# Fitting a minibinder to an Ada metal-binding domain

How does a small helical protein grip a surface where greasy side chains lie among charged ones? It has to cover the hydrocarbon without taking water from a charge and offering nothing in return. That was the problem posed by our target, a bacterial Ada DNA repair metal-binding domain-containing protein.

The target, possibly one domain of the full protein: MTPAPADSARVPEQRPHTLIGADGVPYRSAAPGRLGGHRGMRLYGRLDCPSALRAIARGHYVKHRVFFTDEATAIAAGYRPCAVCLPGKYALWKADRENTTTP

The starting binder, 85 residues long: NMSDEELLKRLVRQAMRLGEQYAAAKDPAEKRRIAREIVRHHREYMRKMGQPLQDEERSVRDLMIVLDAEQEGIYERMFGRPFLQ

The target offered a helix bearing P50, L53, R54, I56 and R58, flanked by loops carrying R46, L47 and D48 on one side and V62 and R65 on the other. All structures and outcomes here were computed rather than measured, with each replacement judged from a prediction of the interface. We compare each variant with the current lead, which at first was the starting binder.

## 1. Q54S/E70P

The predicted effect was strongly negative. Binder Q54 had hydrogen-bonded to target R46, while binder E70 had formed salt bridges with target R54 and R58. The variant could not be placed reliably, but serine has a shorter reach, and proline both removes the charge and tends to break helices.

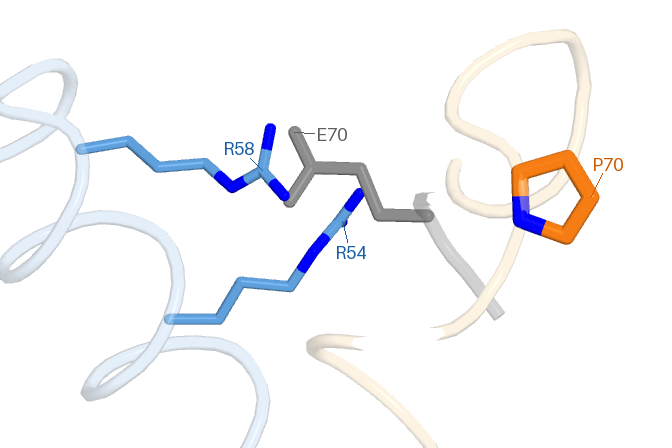
E70P near target R54 and R58, with the old side chain gray, the new one orange and target residues blue. The close-ups each come from a single predicted structure, whose polar contacts are dashed; the text counts only contacts that most of the models share.

## 2. Y45V/E70K

This variant was expected to be a weaker binder, and its position was uncertain. Binder Y45 had only grazed target F67, so suspicion fell more naturally on the lysine, which would put a positive charge beside two target arginines.

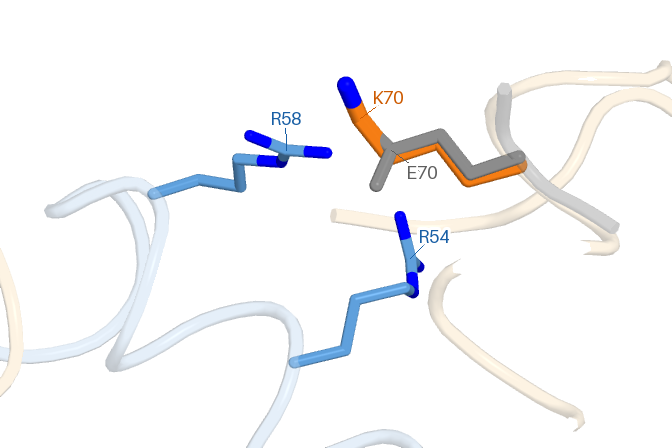
E70K laid onto the earlier pose, beside target R54 and R58.

## 3. A15L/E70K

The pair was predicted to be harmful, leaving no dependable structure. Binder A15, in helix 1, had nestled against target I56 and A57. Leucine may have crowded that spot, adding to any repulsion from the lysine.

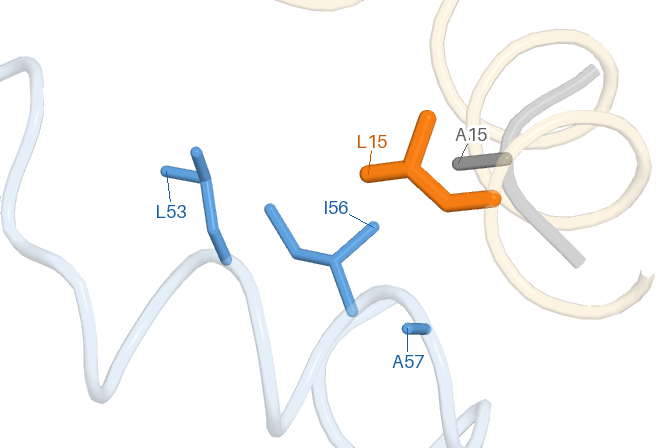
A15L with target L53, I56 and A57.

## 4. A15L/E70R

Again the predicted effect was negative, with no settled pose. Arginine did not rescue the leucine-bearing design, perhaps because, like lysine, it reversed the charge facing target R54 and R58.

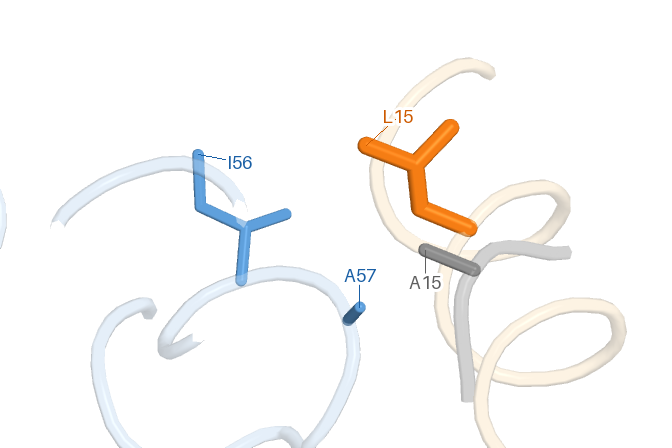
A15L beside target I56 and A57.

## 5. M16Y/L63I

We would expect a weaker binder from these replacements. Binder M16 had rested on target G59, and binder L63 on target L53. A rigid ring and a branch close to the backbone might each fit less easily, though the modelled complex was too uncertain to tell.

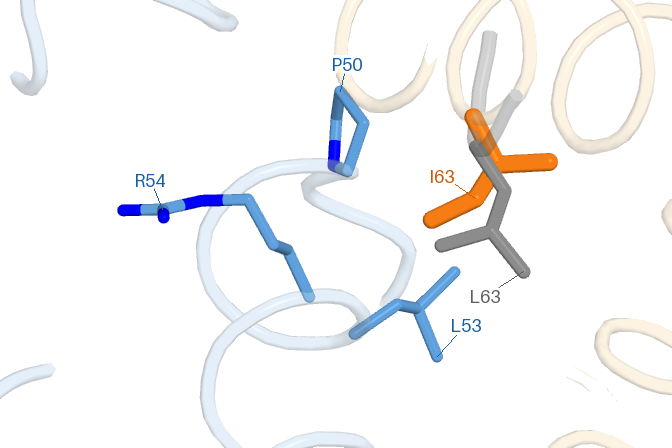
L63I among target P50, L53 and R54.

## 6. D62E/F79H

This combination was predicted to be harmless but no improvement, so the current lead stayed. In binder helix 3, the longer E62 kept the contact with target P50 and reached target R46 to form a salt bridge. Binder V12 also met target G59, but H79 lost the phenylalanine's contact with target V84. Gains and losses may have cancelled.

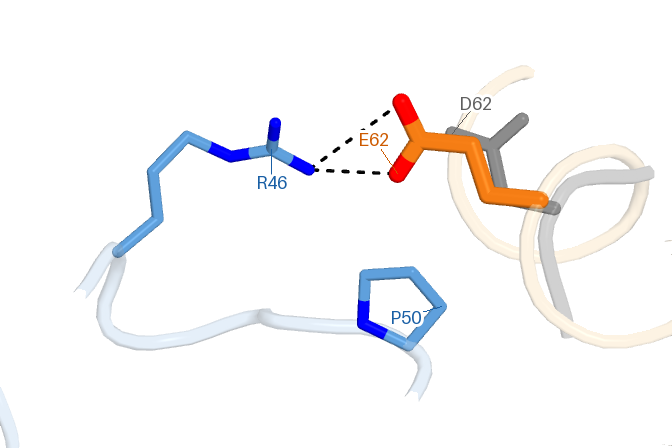
D62E with target R46 and P50.

## 7. M49F/L84I

The replacements were predicted to be harmful. Binder M49 had brushed target H17, P32 and F67, and the binder's terminal L84 had lain against target M41 and R54. Both positions stayed hydrophobic, and without a reliable pose the contacts did not explain the loss.

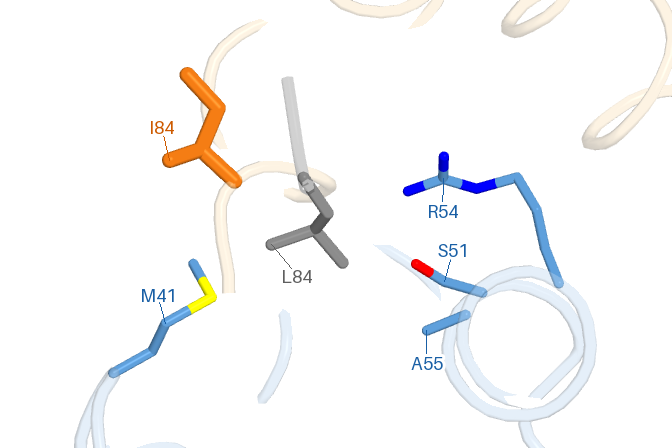
L84I laid onto the earlier pose, near target M41, S51, R54 and A55.

## 8. E44D/D62E

The predicted effect was positive, and this variant became the current lead. Binder E62 again added a salt bridge to target R46 while staying against P50. Binder position 44 had no lasting target contact before or after. The bridge was thus the likelier cause, and F79H may have masked it earlier, although an indirect contribution from D44 remained possible.

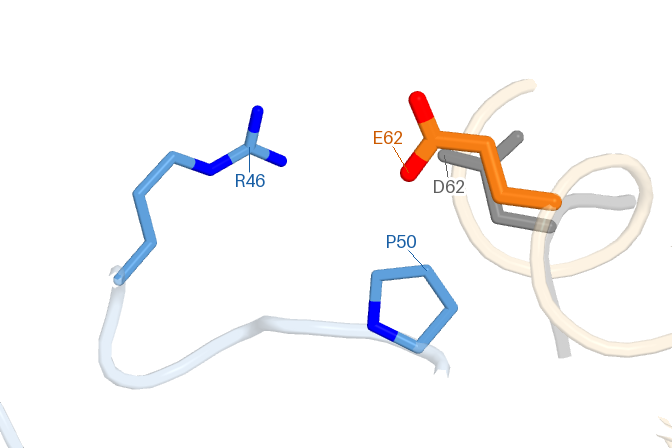
D62E beside target R46 and P50.

## 9. Q51D/V66F

A much weaker binder was expected, and no trustworthy pose emerged. Binder Q51, in a loop, had hydrogen-bonded to the backbone of target G33 and touched L47. Aspartate is shorter and lacks glutamine's hydrogen-bond donor. Binder V66 had sat against target P50 and R54, where phenylalanine may have been too large.

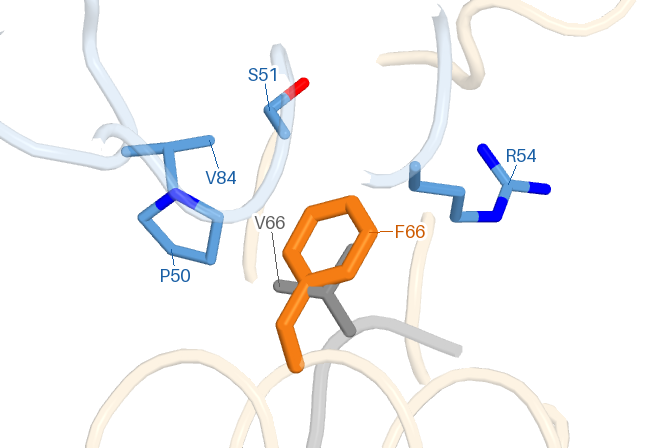
V66F among target P50, S51, R54 and V84.

## 10. I38L/M46L

These helix 2 replacements were predicted to be helpful, and both joined the current lead. Binder L38 kept the contact with target L53, while binder L46 kept target L47 and added D48. Elsewhere, binder M16 gained target A57. Since the chemistry changed little, a better match of shapes was the plausible explanation.

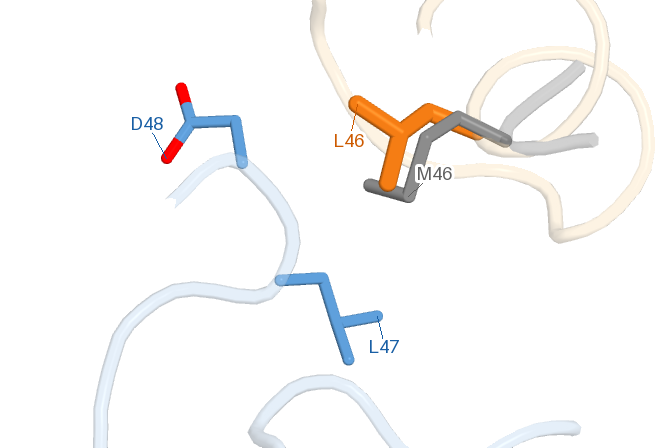
M46L with target L47 and D48.

## 11. L8F/E20D

This variant was expected to be a much stronger binder, and it became the current lead. In helix 1, binder L8 had touched target V62, whereas F8 spread across target I56, Y61, V62, K63 and H64. Binder position 20 made no steady contact in either form, which pointed to the broad ring without isolating it.

The pose also shifted. Binder H42 gained a hydrogen bond to target R65, and binder Y45 lay against that arginine and bonded to its backbone. In exchange, binder V12, L46 and Q51 let go of target V62, D48 and L47, respectively.

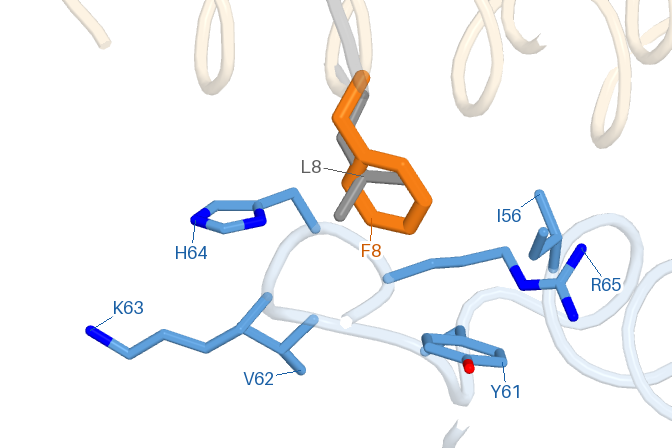
L8F with target I56, Y61, V62, K63, H64 and R65, the old binder laid onto the new pose.

## 12. V39A/H42W

The predicted effect was large and negative. Binder V39 had scarcely reached target L53, but binder H42 had fitted against target D48 and L53 while bonding to R65. Tryptophan may have been too bulky for that partly polar niche, though no credible pose was available to check.

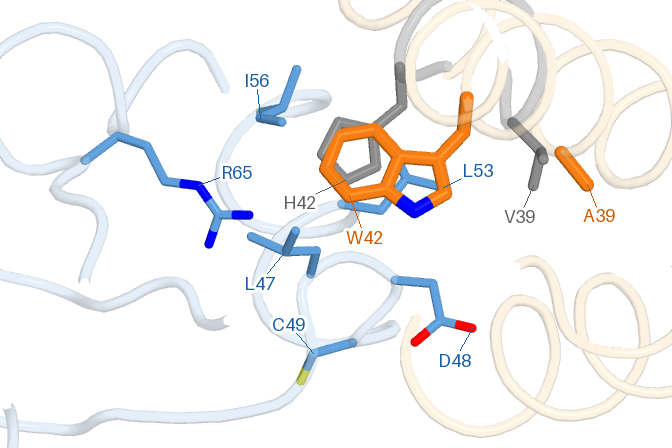
H42W and V39A among target L47, D48, C49, L53, I56 and R65.

## 13. F8L/R58P

Together these were predicted to be very harmful, leaving the binder's placement unresolved. Binder R58 had sat near the like charge of target R46, so removing it might have brought relief. Any such benefit was probably outweighed by losing the F8 ring, putting proline in helix 3, or both.

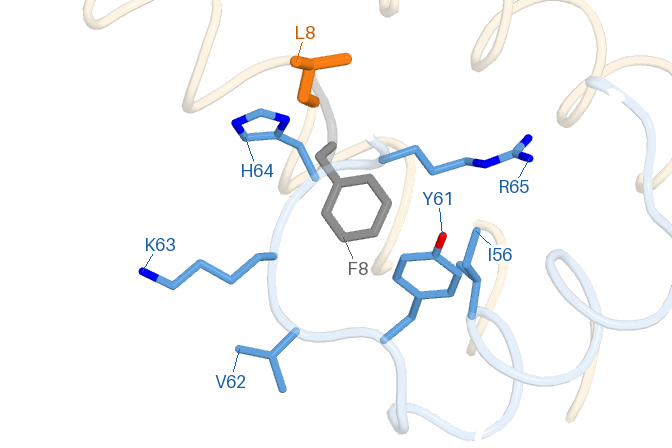
F8L laid onto the earlier pose, with target I56, Y61, V62, K63, H64 and R65.

## 14. Q51M/E70I

Here we would expect a far weaker binder. The variant had no well-defined pose, but the chemistry suggested a reason. Methionine could not reproduce binder Q51's hydrogen bond to the backbone of target G33, nor isoleucine the salt bridges from binder E70 to target R54 and R58.

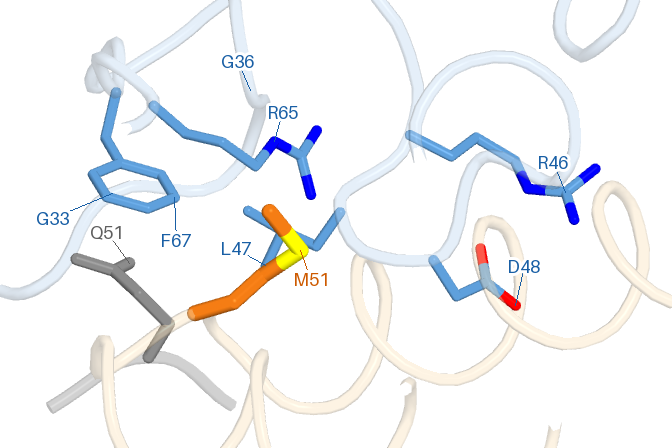
Q51M laid onto the earlier pose, near target G33, G36, R46, L47, D48, R65 and F67.

## 15. E62M/F83N

The predicted effect was sharply negative. Binder M62 still touched target P50 and removed a like charge near D48, but it lost the bridge to R46. Binder N83 picked up target M41. Elsewhere, binder F8 traded target K63 and H64 for R65, binder Q51 regained target L47, and binder H42 lost its hydrogen bond. The new packing apparently could not repay these losses.

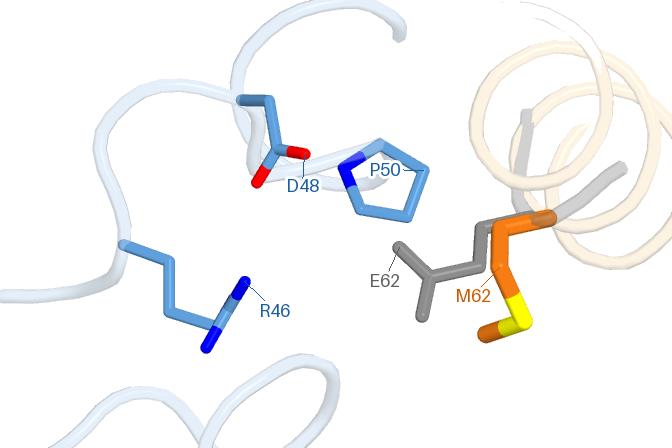
E62M with target R46, D48 and P50.

## 16. G50Q/F83W

These loop replacements were predicted to be highly harmful. Binder G50 had hardly touched the target and F83 had made no steady contact, whereas Q50 met target P32 and W83 met target H38. Yet the pose shifted. Despite other gains, binder F8 lost target K63 and H64, and binder M16 lost target A57. Extra bulk may have pushed the binder out of a better fit.

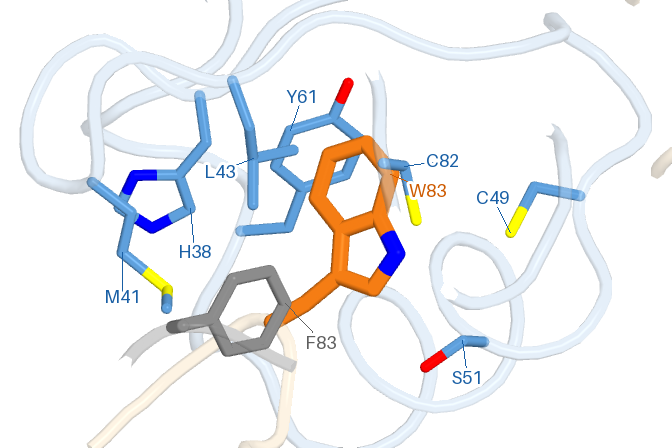
F83W with target H38, M41, L43, C49, S51, Y61 and C82, the old binder laid onto the new pose.

## What this target wants from a binder

The best design was variant 11, which carried L8F/E20D/I38L/E44D/M46L/D62E and was expected to be a much stronger binder than the start, with a confidently predicted interface.

Its sequence: NMSDEELFKRLVRQAMRLGDQYAAAKDPAEKRRIARELVRHHRDYLRKMGQPLQDEERSVRELMIVLDAEQEGIYERMFGRPFLQ

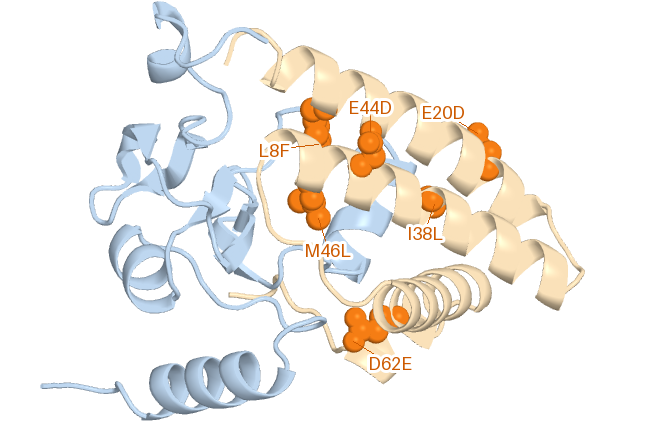
The final complex, with the target pale blue, the binder pale orange and side chains that differ from the start as orange spheres.

Because replacements came in pairs, preferences at single positions remained inferences. The predictions favored a closely fitted hydrophobic face: an aromatic ring at binder position 8 against target I56 and the Y61 to H64 loop, leucines at binder 38 and 63 against target L53, and another at binder 46 against target L47 and F67. They also favored keeping binder A15 and V66 compact against the target helix.

Around that face, they favored matched polar partners. Binder E62 paired with target R46, and binder E70 with target R54 and R58. Binder H42 and Y45 hydrogen-bonded to target R65, and binder Q51 to the backbone of target G33.

The predictions argued against neutralizing or reversing those acidic charges, putting proline in helix 3, and enlarging closely packed side chains. They also argued against adding loop contacts at the expense of the fit around binder F8.